# Side-chain choices in a minibinder for a radical SAM enzyme

The target was a Streptomyces radical SAM superfamily enzyme of the MoaA/NifB/PqqE/SkfB family.

Target sequence: MHQLIVSPFLDGHLAVRPGSPTCVRLPTDHYEELRQRTGSDYCVPDWLVETAAEAWGLDLDGKPADSTLLIREPTKLGFARASWEINLYCNFGCKHCYLGERPLAGLSWDEKVKLIDIFRDSGVLWLQITGGEPTVDPDFEGAYRYAYRQGMMLTVSTNASRLWKPDLLRLFRDCPPYRVVVSMYGATEESFDELTQRKGAWKNFQRGMAAARNAGLPLRVSVVVTEDNAHEVDAMVDLVKDWGLDHHVYTNMQPTFSGTGEPLLVQSTEFLRERPVFQGCNAGVTFFHADPHAMVSICKIGRDDQINLMTEGIGGLRRLGGISDRLMLRTGGCTGCPISGSCRVCRPLAKVYQEAKAPLNTYCQHGDTKEMVHS

Starting minibinder sequence: GEKIMIMSGDASPRIFENQYMMKRIIGLAKRKLAEETDPEHRKRLIRLIKKLTRKLETKDYELEPEDYDL

In silico complex, binder last:
């Protein structure tokens, strides 16, 4: 397997190492040297030997470049990242899930390969594989390995319940992920199994986490706070700290991406927080989201104007910037609000709250004046 | 003049995206300025170009919501 990926990235070039957060910006002439020499049976150049030692502590001296380096070709488009729901099916039935219905359906293997090729050819270097639970898709291991071989830095978002399986651990040893993000739904069997609506979910989570930690996977924990586990938030955080892992605490439930309110029913009133001021984002410009049928949207929430990559092919991605301008605005807010043009709220997110008929205080950022502005 | 640059630790893809977006916004503003005839709009475009150029020179990669407002 390759030790480094050398790739175009936006308007420049990077060298990256699978499993490492350190990256190296390369001059264009260095990238072109490696690209032009590919297949000529050469050794890793001295400048890269020195760089790899400094950046990663990696000794590449005398190593054959064609097997050590994966040199990606210039790309047709300038995307940086994508997220991909390989399937919506999940072995848990979490009450807070923004996916809504979670059928086992999606692309054939050949279509998954075509989609991964489009990710590569569009410039995607960082790919998040997610879904309901991605590891339950029968194609997960094959798709992960193929994306890895195309020169992608992979994040897997998982409930951890299957991370004890030897085949998955072997896959991640052979093809190191950039990150494995694990959702945590409680600190006890009662709370965890209640939120997930699955008896034994806590035990499966603990088994998977123990195996993943023992394997040294690059874990981060998303602590999900609901009414079912709100009394255990400190215990959840303490467990993650005891494991020595980074975490983020998610306290605000959101509607499904289709605008239904079922996830809001488990919102902890104690932990409902004002949303931070929206700082802008580059959805549809530098990254995009693909669902299990290769329907592409600007992000996981803003799915109102999708592109079918299986029918349009990679060229359809050229429309995402215009879609972003219409849906997700760096300047937009709630539809119909008098300050909509200047409000710093993510418009696609506000829209799904409005469709779910959610209370204004769950998404508006104007404090006590919210009722006056929207009344 | 490009150099090899090692970005150790938690170098975020967002830093690269913000640099890209600053350069892209500057380019769009310059093209719009070439055709713009309203003196007040021309002044705003010139200020935006100067602001983002200075941010790139000083490695201040924070974009503000008004920076997207061409």
């Amino acid at each position: 397997m390759h030790q480094l990926i050398v790739s175009p990235f936006l308007d420049g070039h990077l060298a990256v190492r699978p499993g490492s957060p350190t990256c190296v910006r390369l001059p264009t002439d260095h990238y072109e040297e490696l690209r032009q020499r590919t297949g000529s049976d050469y050794c890793v150049p001295d400048w890269l030997v020195e760089t790899a030692a400094e950046a990663w502590g990696l000794d590449l001296d005398g190593k054959p470049a064609d097997s050590t380096l994966l040199i990606r070709e210039p790309t047709k488009l300038g995307f940086a990242r994508a997220s991909w729901e390989i399937n919506l099916y999940c072995n848990f039935g979490c009450k807070h899930c923004y996916l809504g219905e979670r059928p086992l359906a999606g692309l054939s293997w050949d279509e998954k390969v075509k989609l991964i090729d489009i990710f590569r050819d569009s410039g995607v270097l960082w790919l998040q594989i997610t879904g309901g639970e991605p590891t339950v898709d029968p194609d997960f291991e094959g798709a992960y390995r193929y994306a890895y071989r195309q020169g992608m830095m992979l994040t897997v978002s998982t409930n951890a319940s299957r991370l004890w399986k030897p085949d998955l651990l072997r896959l991640f040893r052979d093809c190191p992920p950039y990150r494995v993000v694990v959702s945590m739904y409680g600190a006890t069997e009662e709370s965890f199994d209640e939120l997930t609506q699955r008896k034994g979910a806590w035990k499966n989570f603990q088994r998977g986490m123990a195996a993943a930690r023992n394997a040294g996977l690059p874990l981060r924990v998303s602590v999900v706070v609901t009414e079912d586990n709100a009394h255990e938030v400190d215990a959840m955080v303490d467990l993650v700290k005891d494991w020595g892992l980074d975490h983020h605490v998610y306290t605000n439930m959101q509607p499904t991406f289709s605008g239904t309110g079922e996830p809001l029913l488990v919102q902890s009133t104690e932990f409902l927080r004002e949303r931070p001021v929206f700082q802008g984002c580059n959805a549809g410009v530098t990254f995009f989201h693909a669902d299990p049928h290769a329907m592409v949207s600007i992000c996981k929430i803003g799915r109102d104007d999708q592109i079918n990559l299986m029918t349009e092919g990679i060229g359809g991605l050229r429309r995402l910037g215009g879609i972003s301008d219409r849906l997700m605005l760096r300047t937009g807010g709630c539809t119909g609000c008098p300050i909509s043009g200047s409000c710093r709220v993510c418009r696609p997110l506000a829209k799904v709250y409005q469709e779910a008929k959610a209370p204004l205080n769950t998404y508006c950022q104007h404090g006590d004046t919210k009722e006056m502005v929207h009344s | 003049g490009e150099k090899i640059m090692i970005m150790s630790g938690d170098a975020s893809p967002r830093i690269f995206e913000n640099q890209y977006m600053m350069k892209r916004i500057i380019g769009l503003a310059k093209r719009k300025l070439a055709e713009e005839t309203d003196p007040e709009h021309r002044k705003r475009l010139i200020r935006l170009i100067k602001k983002l150029t200075r941010k790139l020179e000083t490695k201040d990669y924070e974009l503000e919501p008004e920076d997207y407002d061409l």

All structures and binding effects described here were predicted by computation, and none was measured.

## The middle of the first helix

The first step, Tyr20Arg+Leu28Phe, scored level with the starting design, which remained the incumbent. The binder's Tyr20 had rested against target Leu10, Asp11 and Thr286; arginine gave up Leu10 but formed a salt bridge with Asp11. Binder Phe28 reached target Asp325 and Leu329, where leucine had made no lasting contact. The mutations may each have been neutral, or may have cancelled out.

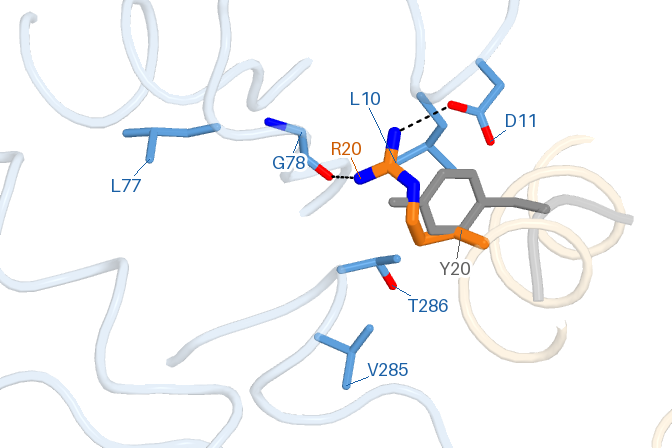
Tyr20Arg, with the old side chain in gray, the new one in orange, and target residues including Leu10, Asp11 and Thr286 in blue. Each close-up shows one of several predicted models, with close polar atoms joined by dashes; the text follows the consensus of the predictions, so the two can differ.

Arg24His outperformed the start by a wide margin in silico and became the incumbent. Arginine had only grazed target Val285, whereas histidine settled against it and hydrogen-bonded to target Asp325. The compact ring probably suited a spot that called for both packing and a polar partner. Elsewhere, binder Asp10 gained a hydrogen bond to target Tyr178.

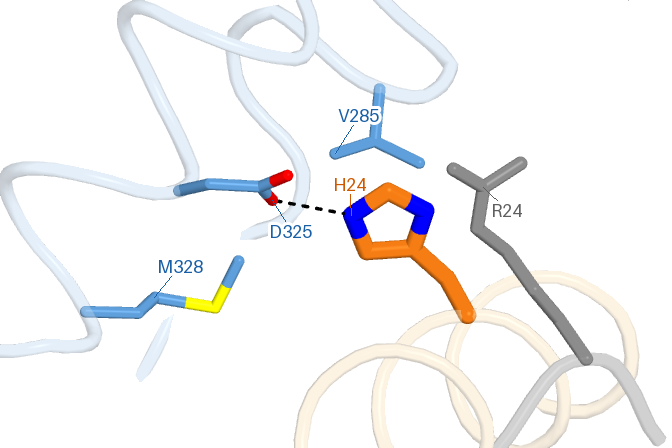
Arg24His beside target Val285, Asp325 and Met328.

## The C-terminal loop

Leu70Pro was predicted to impair binding and was dropped. The binder's terminal leucine had brushed target Met328 and Leu329. With proline, the binder shifted and its tail met target Tyr250, while the salt bridge from binder Lys23 to target Asp11 disappeared.

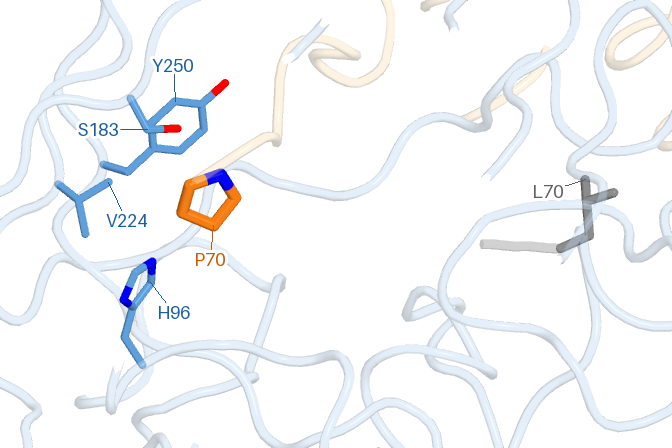
Leu70Pro near target His96 and Tyr250, with the old binder laid onto the new pose.

Leu70Arg scored below the incumbent. Again the binder moved, placing residue 70 against target Tyr250 and losing the same salt bridge. Like charges also drew close, including binder Arg14 and target Arg81. Since such different side chains fared alike, the rearrangement may have mattered more than the local contact.

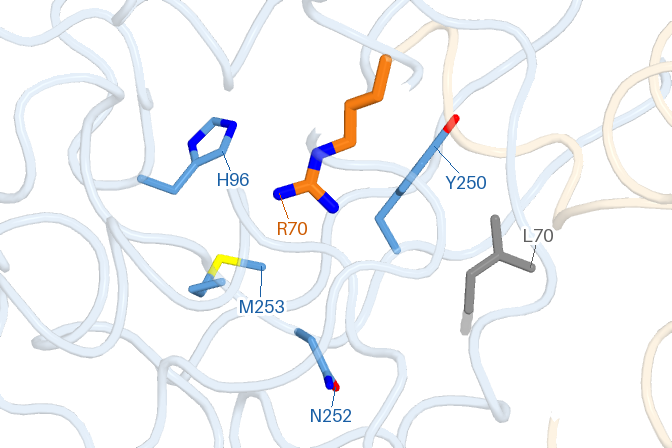
Leu70Arg near target Tyr250 and Asn252, with the old binder overlaid on the new pose.

For Pro65Asn, the predicted effect was negative. Proline had leaned on target Gln279, but asparagine only skimmed the neighboring Phe278 and Gly280, and the binder changed position. Proline's rigid ring may have helped hold the loop in shape, and it stayed.

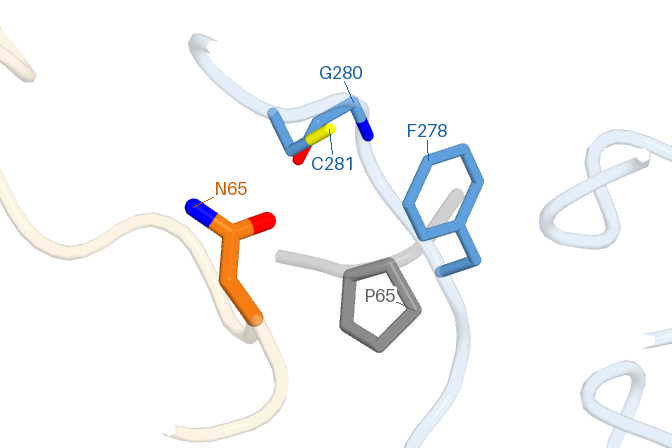
Pro65Asn by target Phe278 and Gly280, with the old binder superimposed on the new pose.

## Along the face of the first helix

Phe16Ile+Tyr20Ser underperformed the incumbent in silico. Binder Phe16 had touched target Phe9, Leu14 and Arg25; isoleucine kept only Phe9 of these and added Leu10. Serine scarcely reached the target patch that tyrosine had covered, formed by Leu10, Asp11, Val285 and Thr286. Lost packing was the likely cost, though neither mutation could be blamed alone.

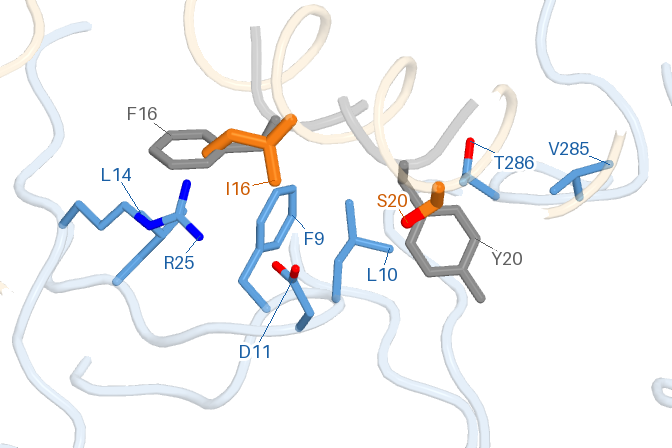
Phe16Ile+Tyr20Ser among target Phe9, Leu10, Leu14 and Thr286.

Gln19Asp+Tyr20Val scored far below the incumbent. Aspartate lost glutamine's faint contact with target Arg25. Valine still met target Leu10 and Thr286, but no longer Asp11 or Val285. Its shorter reach may have contributed, as may the modest helix-forming tendency of both new residues.

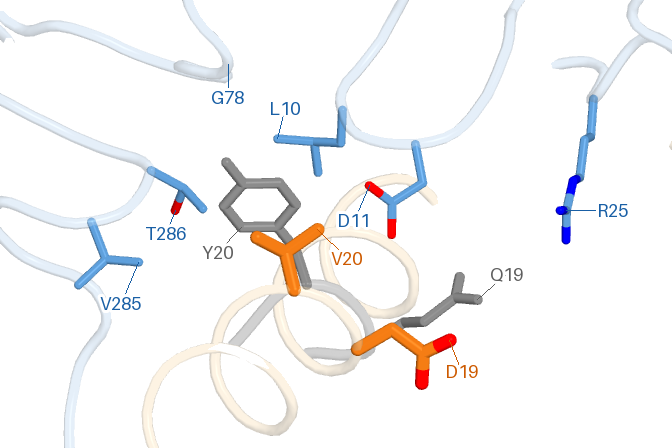
Gln19Asp+Tyr20Val with target Leu10, Asp11, Arg25 and Val285.

Lys32Leu+Leu70Ala left predicted binding essentially unchanged and was not kept. Binder Lys32 had lain against target Leu329, and neither new side chain held a steady contact. This suggested that the light touch of the binder's Leu70 was dispensable.

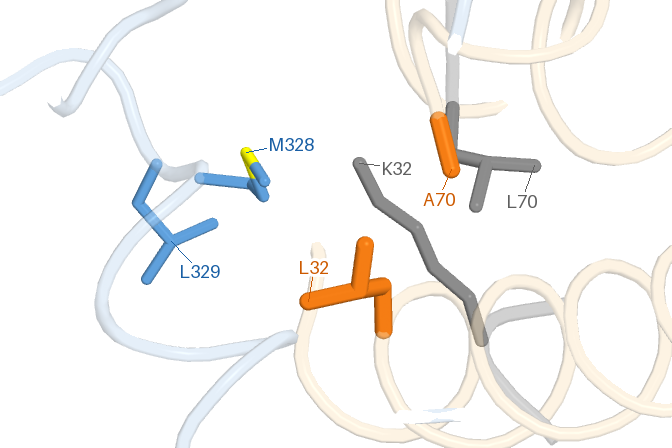
Lys32Leu+Leu70Ala with target Met328 and Leu329.

Phe16Asn was predicted to impair binding severely. Asparagine stayed against target Phe9 and hydrogen-bonded to target Arg25, but lost the contact with Leu14. A small polar amide apparently could not replace an aromatic ring on this largely hydrophobic surface.

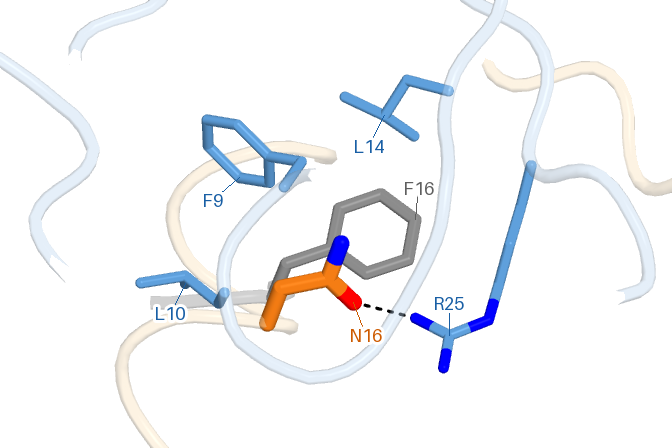
Phe16Asn beside target Phe9, Leu14 and Arg25.

Lys32Val+His41Lys scored above the incumbent, and both mutations were carried forward. Valine touched target Leu329 just as lysine had, while position 41, on the binder's second helix, made no persistent target contact before or after. The contacts did not explain the gain, and neither mutation was tried alone.

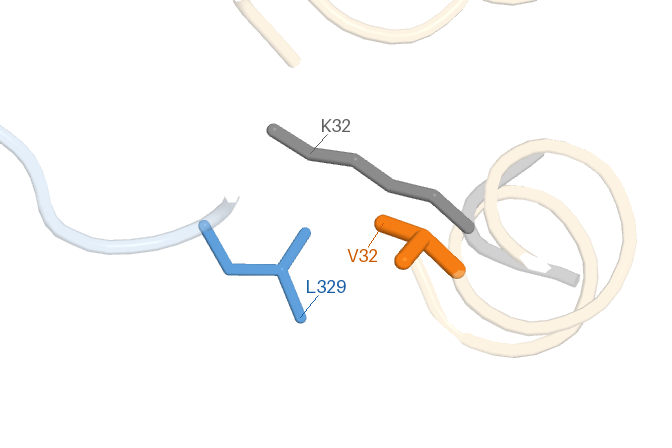
Lys32Val next to target Leu329.

The predicted effect of Pro13Ile was positive, so it joined the incumbent. Proline had contacted target Phe9 and Trp126; isoleucine lay against Trp126 and Arg81. Nearby, binder Gly9 gained a backbone hydrogen bond with target Pro21, and binder Ser12 met target Leu14. Replacing the constrained proline with a larger hydrophobic residue may have let the start of the helix seat more closely.

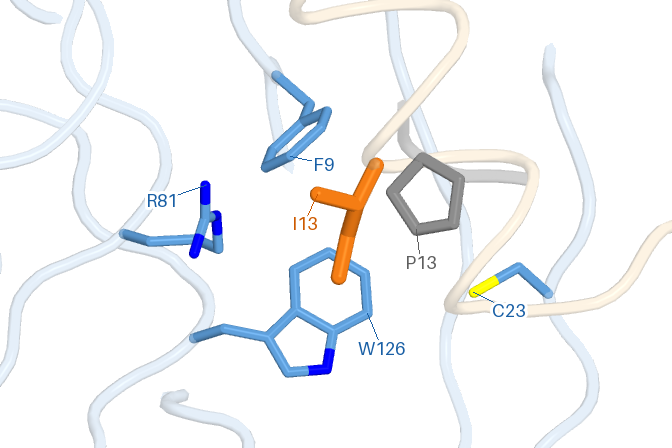
Pro13Ile among target Phe9, Arg81 and Trp126.

With Leu28Lys, the design underperformed in silico. Leucine had by now spanned target Asp325 and Leu329. Lysine formed a salt bridge with Asp325 but left Leu329, and the binder's His24 and Arg31 lost their own bonds to that aspartate. The new charge seemed to compete for a partner that was already well served.

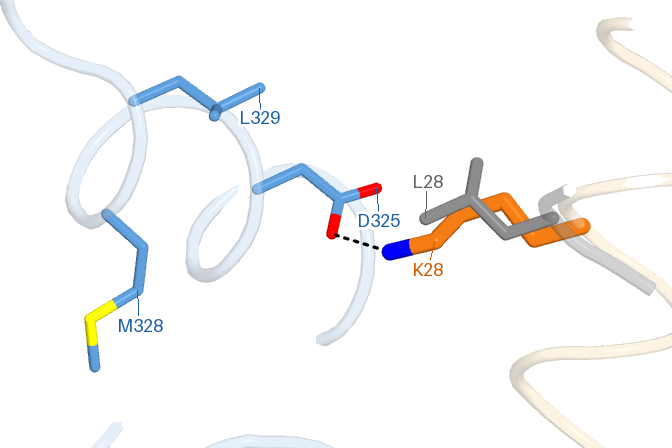
Leu28Lys facing target Asp325, Met328 and Leu329.

Phe16Tyr scored on a par with the incumbent, which kept phenylalanine. Tyrosine preserved the ring's contacts, reached target Leu10 and hydrogen-bonded to target Arg25. Taken with the isoleucine and asparagine variants, this suggested that the aromatic ring mattered and the hydroxyl added little.

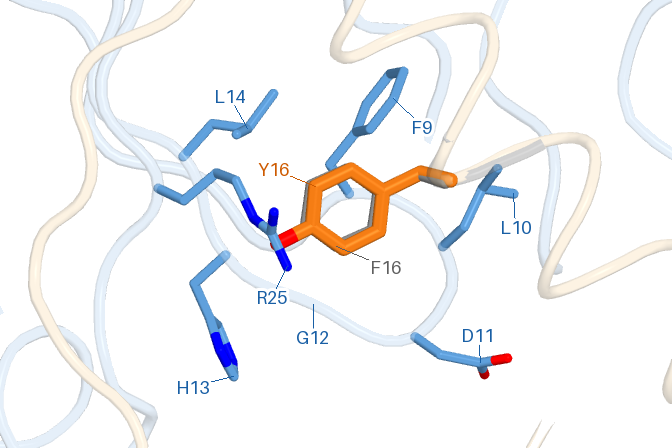
Phe16Tyr with target Phe9, Leu10, Leu14 and Arg25.

## The tail and the N-terminal segment

Tyr68Lys had a negative predicted effect and was discarded. Lysine retained tyrosine's contact with target Gly280 and a hydrogen bond to Asn282, but lost the intervening Cys281. The flat ring probably covered this target loop better than a flexible chain could.

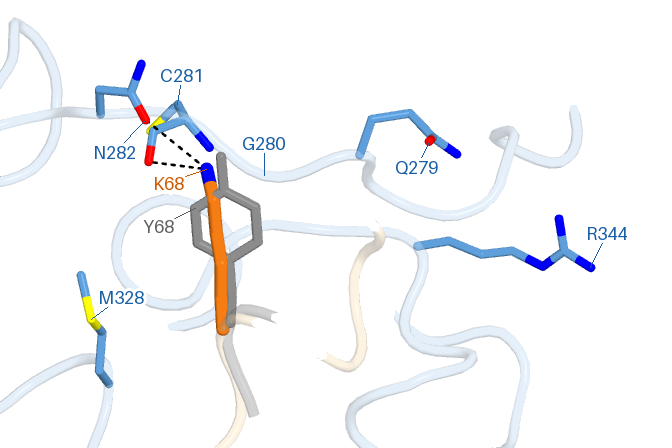
Tyr68Lys along target Gly280, Cys281 and Asn282.

Lys3Glu+Gly9Ala made no clear difference in silico and was not adopted. Binder residue 3 only brushed target Arg25 and Pro27, whatever its charge. Alanine kept glycine's backbone bond to target Pro21 and added contacts with Cys23, Trp126 and Tyr178. Losses nearby, such as the contact between binder Ile13 and target Arg81, may have offset that packing.

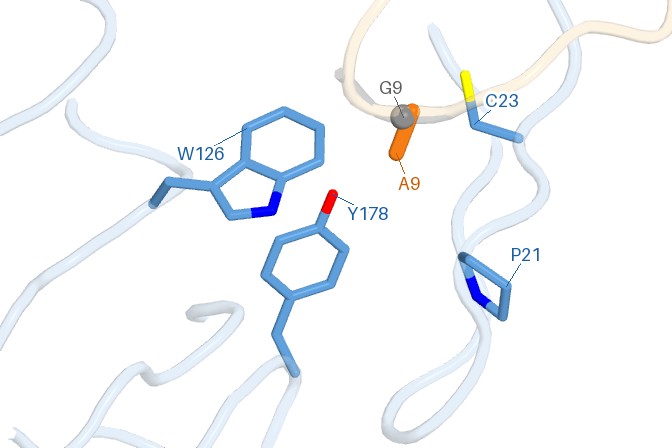
Gly9Ala among target Pro21, Cys23, Trp126 and Tyr178.

Ile6Met scored about the same as the incumbent, so isoleucine remained. From the binder's strand, both side chains rested on target Glu54 and Ala55, a surface that appeared to accept either hydrophobic shape.

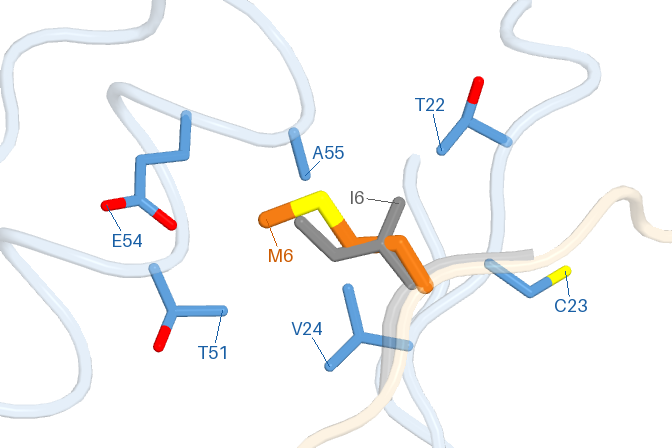
Ile6Met near target Val24, Glu54 and Ala55.

## The whole interface

The best design overall carried Pro13Ile+Arg24His+Lys32Val+His41Lys. It far outperformed the start in silico, and its interface was predicted with confidence.

Final sequence: GEKIMIMSGDASIRIFENQYMMKHIIGLAKRVLAEETDPEKRKRLIRLIKKLTRKLETKDYELEPEDYDL

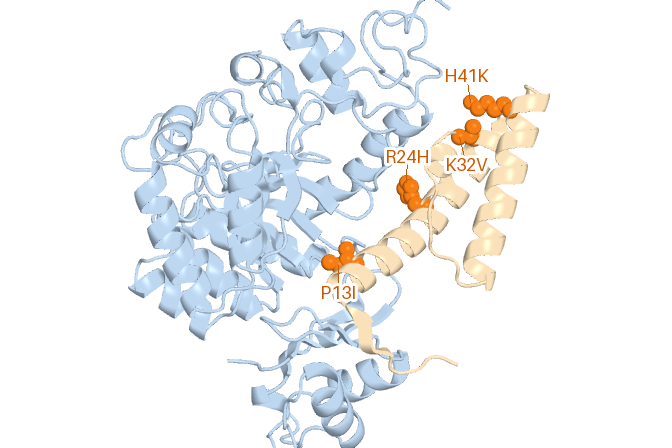
The final complex, with the target in pale blue, the binder in pale orange and side chains that differ from the start as orange spheres.

## What this target wants from a binder

The predictions favored a short strand followed by a closely fitted helix. In the final model, the backbones of binder Met5 and Met7 paired with target Arg25 and Cys23. The binder's hydrophobic Ile4 met target Pro27, His30 and Trp47, while position 6 took isoleucine or methionine equally well.

Along the binder's helix, the favored choices were isoleucine at 13 against target Trp126, an aromatic ring at 16 over target Phe9 and Leu14, and histidine at 24 linking target Val285 and Asp325. Position 20 seemed to need a long side chain, such as tyrosine or perhaps arginine, though it was only changed alongside other positions. Binder Leu28 and Val32 covered target Leu329, with valine's benefit seen only together with Lys41. Salt bridges ran from binder Glu17, Lys23 and Arg31 to target Arg81, Asp11 and Asp325, respectively. In the binder's tail, Pro65 and Tyr68 were preferred beside the target loop from Gln279 to Asn282.

The predictions argued against shrinking the binder's aromatic residues at 16 and 20, placing lysine at 28 or 68, and introducing asparagine at 65 or proline or arginine at 70, which shifted the binder. A new hydrogen bond or salt bridge was no guarantee of better predicted binding, particularly when it came at the expense of existing packing.